The target is a TIR domain-containing protein from Pseudomonas, and the sequence here may cover just one domain of it. The site is a patch where two helical segments, the edge of some strands and a polar loop come together, offering aromatic rings, backbone groups and charges of both signs.

Target sequence: MAFFTKEQARAAAKRTKVTLGSVTGTQSYSSEQYDPTQRFDIFLSHSIADKDLVLGVKELLEEKHYTVYVDWVNDEELDRTQVNKETADLLRNRMQHCSSLVYIATDNAENSKWMPWELGYFDGQKAGGVAIMPLVESERSGYNGQEYLGLYPLVIEDDSQIYVEGVSEGRIGLYAFVNDTSR

The binder is a 73-residue minibinder with two helices, and it starts as: MSEEERREMQRQLIIEFLKDLVIMAKFAEELKERAKKASGGESMRDVTRDLIAMFEKLTTRSKFFIEEIEALE

The two are predicted to dock like this:
Amino acid sequence: MAFFTKEQARAAAKRTKVTLGSVTGTQSYSSEQYDPTQRFDIFLSHSIADKDLVLGVKELLEEKHYTVYVDWVNDEELDRTQVNKETADLLRNRMQHCSSLVYIATDNAENSKWMPWELGYFDGQKAGGVAIMPLVESERSGYNGQEYLGLYPLVIEDDSQIYVEGVSEGRIGLYAFVNDTSR
Amino acid sequence: MSEEERREMQRQLIIEFLKDLVIMAKFAEELKERAKKASGGESMRDVTRDLIAMFEKLTTRSKFFIEEIEALE
Repeated sequence: MAFFTKEQARAAAKRTKVTLGSVTGTQSYSSEQYDPTQRFDIFLSHSIADKDLVLGVKELLEEKHYTVYVDWVNDEELDRTQVNKETADLLRNRMQHCSSLVYIATDNAENSKWMPWELGYFDGQKAGGVAIMPLVESERSGYNGQEYLGLYPLVIEDDSQIYVEGVSEGRIGLYAFVNDTSR
Repeated sequence: MSEEERREMQRQLIIEFLKDLVIMAKFAEELKERAKKASGGESMRDVTRDLIAMFEKLTTRSKFFIEEIEALE
């Protein structure tokens, strides 16, 4: 079992029909229809500096048939570089319609204005629904996250399947994590 | 609400529920292949937990569909 790598994410990004900064032309449904009540399995919390990696992670999860919210893909006019009430209101609404939050842990995530807020809001609303997905440089690279991220389980891959592994607990499949009705 | 509006709401409920079923069938097919290849108790436990979660989701989505369809009466 291993953490996901940036190379895996980049390779997946090449397989997707969605291009950086655009959701047009290759999708006949989601990019043309705004629905504030649309539900998603996973809110993908990420740094704006990681757009290419995030596109790849979205594809990796969708290949496993999860529905994934990515703000600049699903709400293309949203500008995460600004901290304002309108952005917060939209993100709160989207998180309320997601079953889980996956926090993409990269060096860029440490400088994000929104990611700590998203994690805190989601965890407060749906306790147990947050997992951290490290994106490491290579399979030999370790994961060194911020201390508060150690409160949450980690997303890992084993035999081409995705699991969520707790700090002191065993693992569960991502499907069971996303669809946990107890929360 | 007009009769036509009611029928459109019914159509959307049916389509969305059937979309859920199609997605679950894809998970079930992958889960079947995982079960065939499970090599130990931990792997089989993982498959079983995912299957149970899928049945719980199906129950929840089915109850929601039935309640919403009946409310359009």

Every structure and effect described here comes from a model's prediction of the interface, not from measurement.

At the start, the binder's first helix sets Lys26, Phe27 and Glu30 around target His65, while Arg34 rests on target Gln161. The second helix runs from target Arg171, across Tyr175 and Ala176, to Asp41. Each step makes one swap in the running best and is judged against it.

We begin with D50L, which ranks far lower than the starting design. Binder Asp50, on the second helix, hydrogen bonds to the backbone of target Ala176, something a leucine side chain cannot do. The model finds no reliable placement for this variant, so blaming the lost bond is an inference.

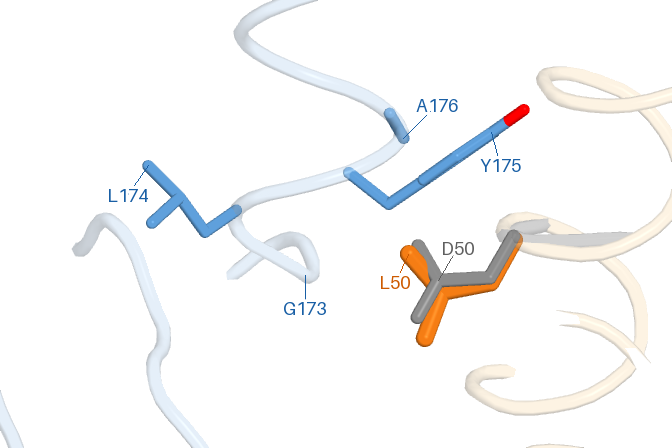
D50L laid onto the earlier design's pose, with the old side chain in gray, the new one in orange, and target Gly173, Leu174, Tyr175 and Ala176 in blue. Only one of the repeated predictions is pictured each time, with dashes for its possible hydrogen bonds; the text counts only contacts that most of the models share.

D50S, at the same position, is also far less likely to bind, by the model. Serine can hydrogen bond, but it is shorter than aspartate and uncharged, and again the pose is uncertain. Polarity alone seems insufficient beside the backbone of target Ala176.

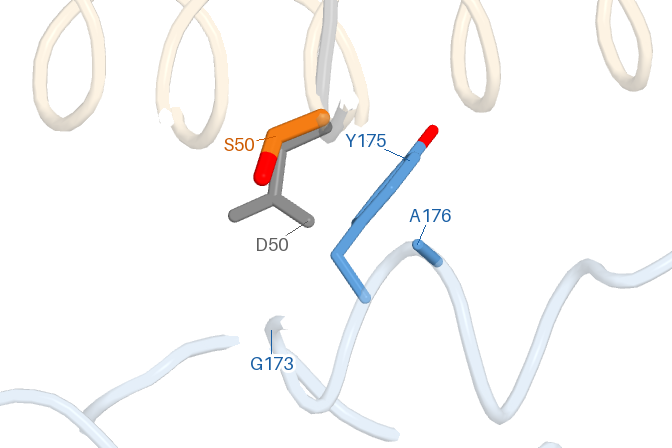
D50S laid onto the earlier design's pose, beside target Gly173, Tyr175 and Ala176.

Further along the second helix, E56N ranks higher and becomes the running best. Both the old glutamate and the new asparagine only graze target Thr181, so the contacts do not explain the gain. A shorter, neutral side chain may simply sit more comfortably at this rim of the site.

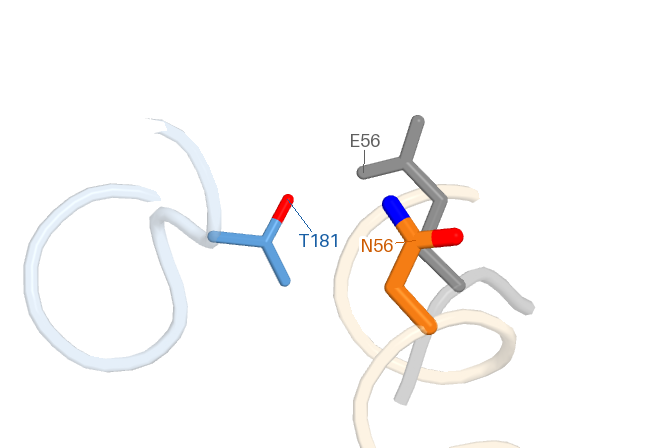
E56N next to target Thr181.

On the first helix, R34S ranks lower. Binder Arg34 lies against target Gln161, which serine hardly reaches. A salt bridge appears between binder Glu30 and target Lys64, but it apparently does not make up for the missing arginine.

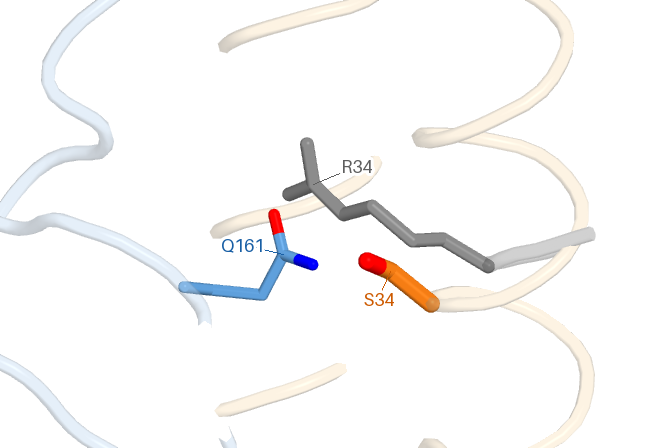
R34S with target Gln161.

With R34Q, the design ranks far lower. It has no dependable pose in which to look for the old contact with target Gln161. Glutamine is longer than serine yet fares worse, so reach alone cannot be the explanation. Arginine's charge or its flat guanidinium group may be what counts, and Arg34 stays.

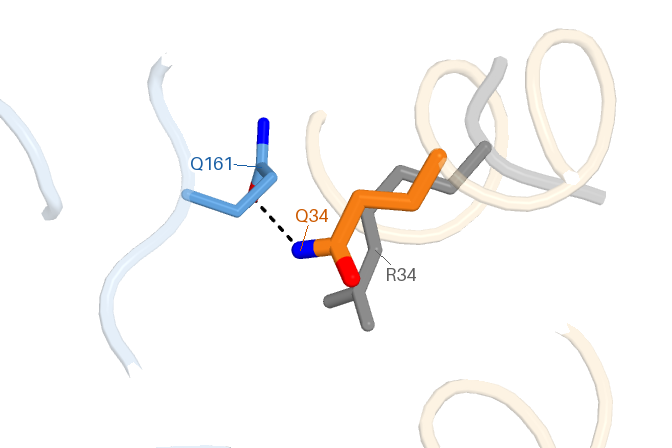
R34Q with target Gln161.

The next step, D50T, leaves the design less likely to bind, by the model. The drop is smaller than with leucine or serine, though the binder's placement is still uncertain. A hydrophobic residue and two hydroxyl residues have now fallen short, which suggests that the backbone at target Ala176 prefers a carboxylate, a good acceptor for backbone NH groups.

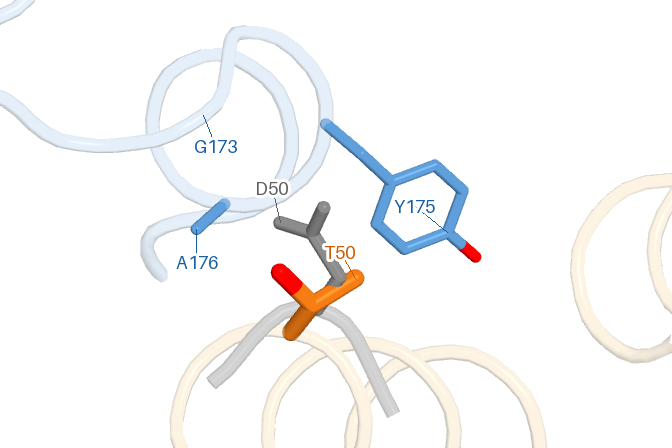
D50T near target Gly173, Tyr175 and Ala176.

A53W ranks far below the running best. Binder Ala53 fits its methyl group against target Tyr175 and Ala176, where the second helix passes close to the target. The tryptophan variant cannot be positioned with confidence, probably because an indole ring has no room there.

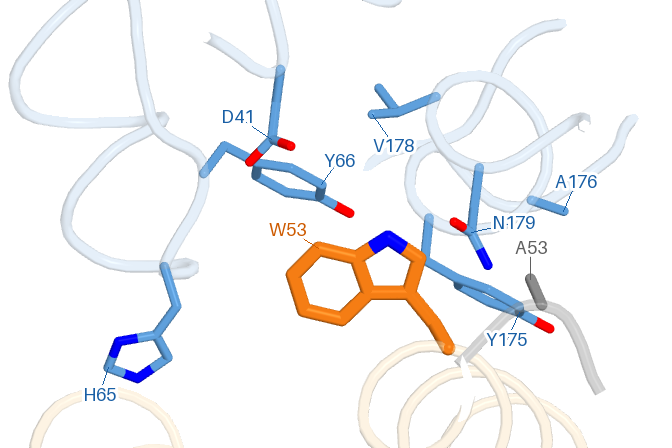
A53W among target Asp41, His65, Tyr66, Tyr175, Ala176, Val178 and Asn179.

By the model, D46S makes binding less likely. Binder Asp46 leans on target Tyr163 and forms a salt bridge with Arg171, and serine trades both for a hydrogen bond to the backbone of target Gly173. Contacts shift along the helix too: binder Glu42 and Asp50 settle against target Arg171 and Gly173, respectively, while binder Lys57 loses its packing against target Asn179. The backbone bond looks like a poor exchange for what aspartate offers.

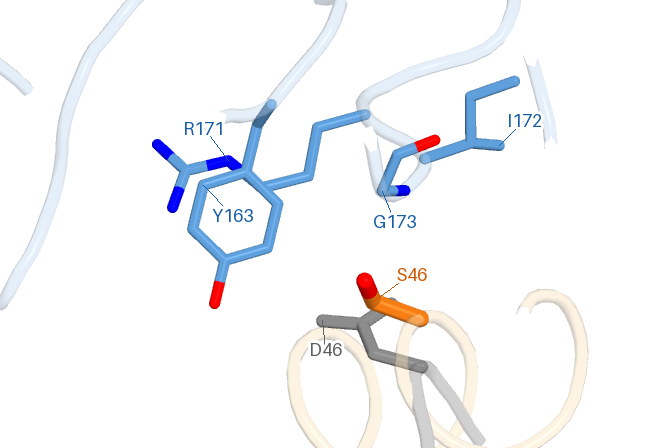
D46S facing target Tyr163, Arg171, Ile172 and Gly173.

The swap M24R ranks far lower. Binder Met24 only brushes target Tyr175, and the arginine variant gives no trustworthy pose, so direct contacts say little. Methionine may help the binder's own helices pack, or a charge may be unwelcome so near the tyrosine.

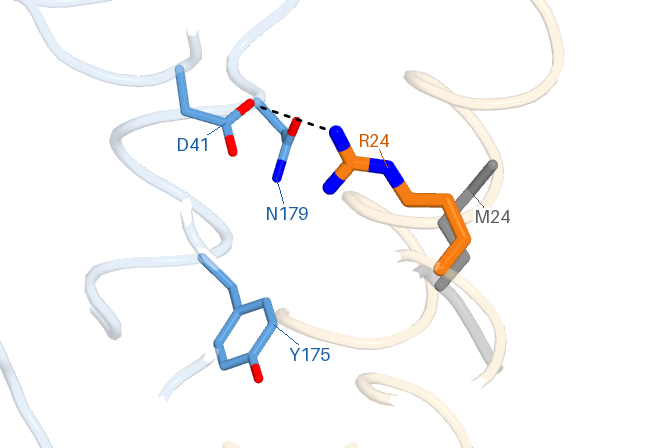
M24R with target Asp41, Tyr175 and Asn179.

With E16N, the design is far more likely to bind, by the model, and Asn16 joins Asn56 in the running best. Binder Glu16 has no stable partner, whereas asparagine hydrogen bonds to Asp35 and Thr37 in the target's loop and lies against Gln38. An amide can donate a hydrogen bond to an aspartate that glutamate would repel, which plausibly explains the difference.

The neighbors respond as well. Binder Leu13 meets target Thr37, binder Asn56 closes on target Thr181, and binder Arg61 forms a salt bridge with target Asp41. At the other end, the binder gives up the Asp46 salt bridge to Arg171, the Arg49 contact with Ile172 and the Asp50 hydrogen bond to Ala176, as though it has tipped toward the loop.

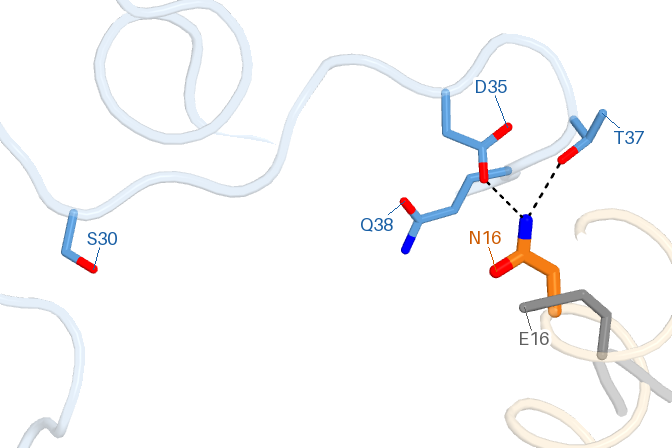
E16N beside target Ser30, Asp35, Thr37 and Gln38.

M54L leaves the ranking essentially unchanged. Methionine and leucine both rest on target Tyr175, so either hydrophobic side chain seems able to cover the ring. The running best keeps Met54.

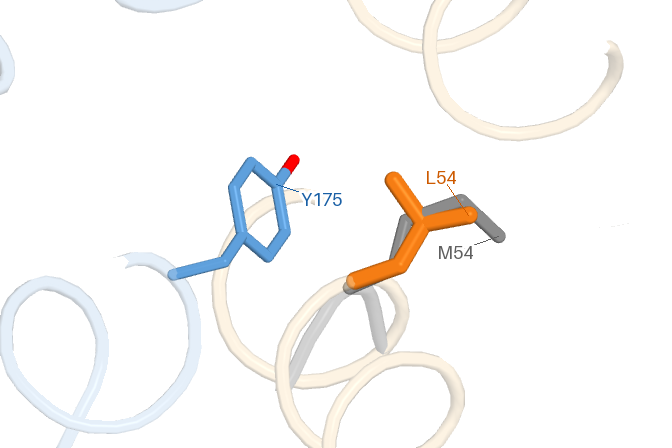
M54L against target Tyr175.

F64V is about as likely to bind as the running best, by the model, and is not carried forward. Binder Phe64 touches target Thr37 and Arg39, while the smaller valine retains only Arg39. New contacts elsewhere may offset that loss: binder Gln12 meets target Asp35, binder Asp46 hydrogen bonds to target Tyr163, and binder Glu68 pairs with target Arg39.

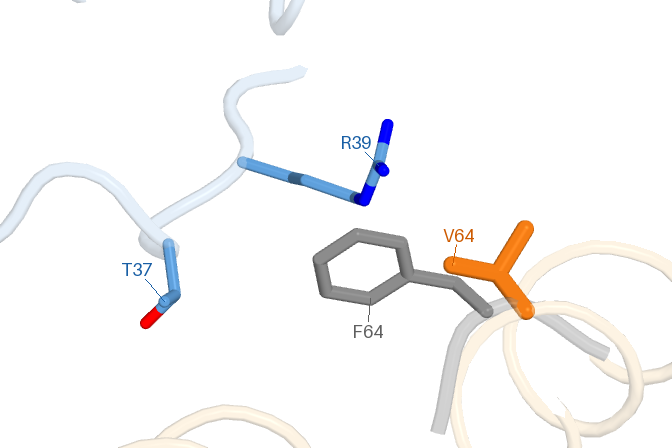
F64V with target Thr37 and Arg39.

T59I makes no real difference to the ranking. Neither threonine nor isoleucine holds a lasting contact with the target from this spot on the second helix, so the added hydrophobic surface presumably goes unused. Thr59 remains.

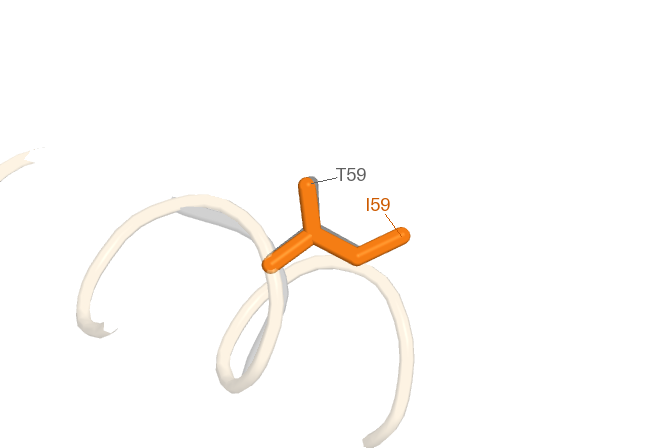
T59I on the binder, with no target residue close enough to be drawn.

A53G ranks higher and is carried forward with the two asparagines. Where alanine presses on target Tyr175 and Ala176, glycine only skims them and Asn179. Meanwhile binder Gln12 gains a contact with target Asp35, binder Glu42 a salt bridge with target Arg171, and binder Asp46 a hydrogen bond to target Tyr163. Glycine usually costs a helix some stability, but removing the methyl may let this one seat better. That reading also fits the result with tryptophan.

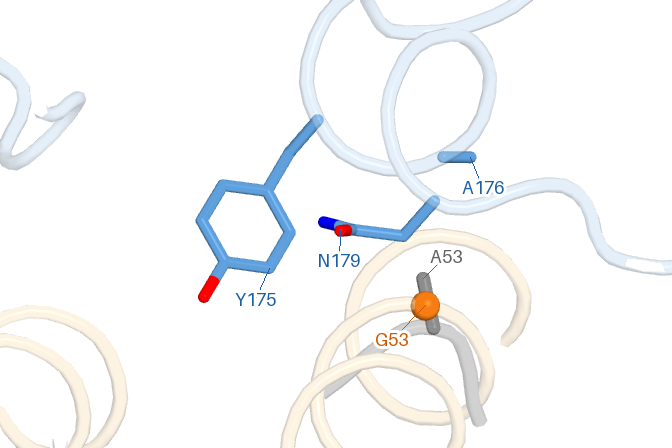
A53G opposite target Tyr175, Ala176 and Asn179.

E42L ranks about level with this new running best, and Glu42 is retained. Leucine loses the salt bridge to target Arg171 and finds no regular partner. However, binder Asp46 takes over the bridge and binder Arg45 hydrogen bonds to the backbone of the same arginine, so the neighbors appear able to compensate.

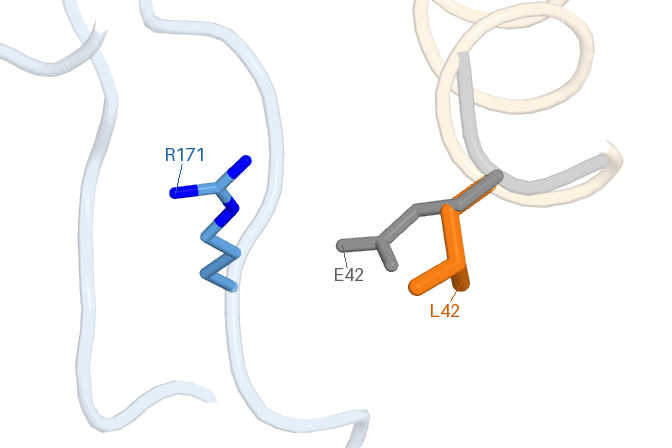
E42L near target Arg171.

By the model, F64W makes binding neither more nor less likely. Tryptophan lies on target Arg39 just as phenylalanine does, while the binder loses the hydrogen bond from Asn16 to target Thr37 and the salt bridge from Glu42 to target Arg171. Taken with valine, this suggests that size matters little at this position. Phe64 stays.

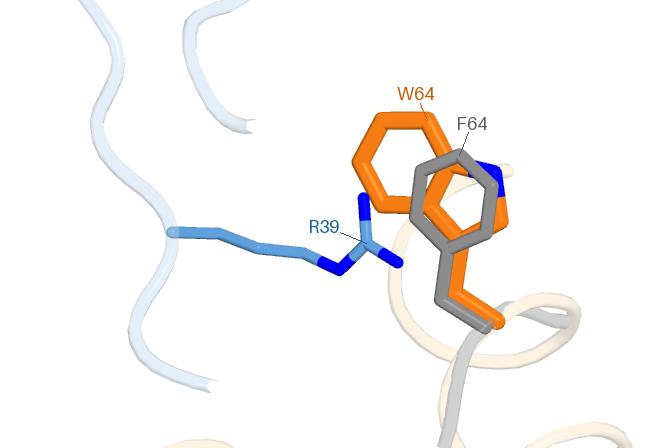
F64W against target Arg39.

N56T also ranks about the same and is not kept. In the running best, binder Asn56 now hydrogen bonds to the backbone of target Asn179 and nestles against both Asn179 and Thr181. Threonine keeps only the Thr181 contact, so that hydrogen bond seems dispensable. The earlier gain here may owe more to removing glutamate than to anything unique about asparagine.

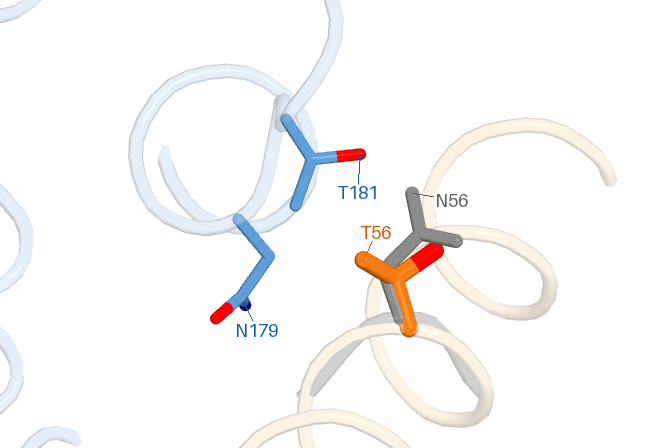
N56T beside target Asn179 and Thr181.

The best design overall carries E16N/A53G/E56N. It ranks far higher than the start, and its interface is predicted with confidence.

Final sequence: MSEEERREMQRQLIINFLKDLVIMAKFAEELKERAKKASGGESMRDVTRDLIGMFNKLTTRSKFFIEEIEALE

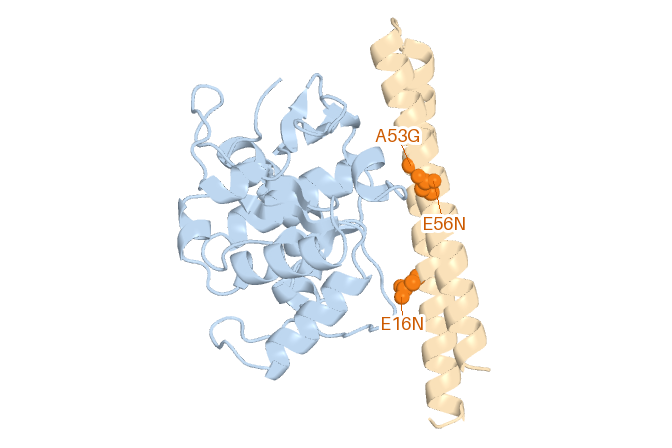
The whole final complex, with the target in pale blue, the binder in pale orange and the side chains that differ from the start as orange spheres.

The predictions favor a binder that spans this site from the Asp35 loop to Arg171. At the loop, the largest gain comes from a neutral amide at binder position 16, hydrogen bonding to target Asp35 and Thr37, with binder Met9, Gln12 and Leu13 alongside. Nearby, the charges are complementary: binder Lys57 and Arg61 pair with target Asp41, and binder Glu68 with target Arg39. Binder Ile23, Lys26, Phe27 and Glu30 surround target His65, although neither this cluster nor those charged residues are tested by a swap.

Around target Tyr175 and Ala176, the model prefers aspartate at binder position 50 and as little bulk as possible at 53, and it accepts either methionine or leucine at 54. It also favors a short, neutral polar residue at 56, arginine at 34 against target Gln161, and aspartate at 46 near target Tyr163 and Arg171. Binder positions 42, 59 and 64 tolerate the swaps tried. What the predictions argue against is glutamate at 16 or 56, a large ring at 53, arginine at 24, and giving up Arg34, Asp46 or Asp50.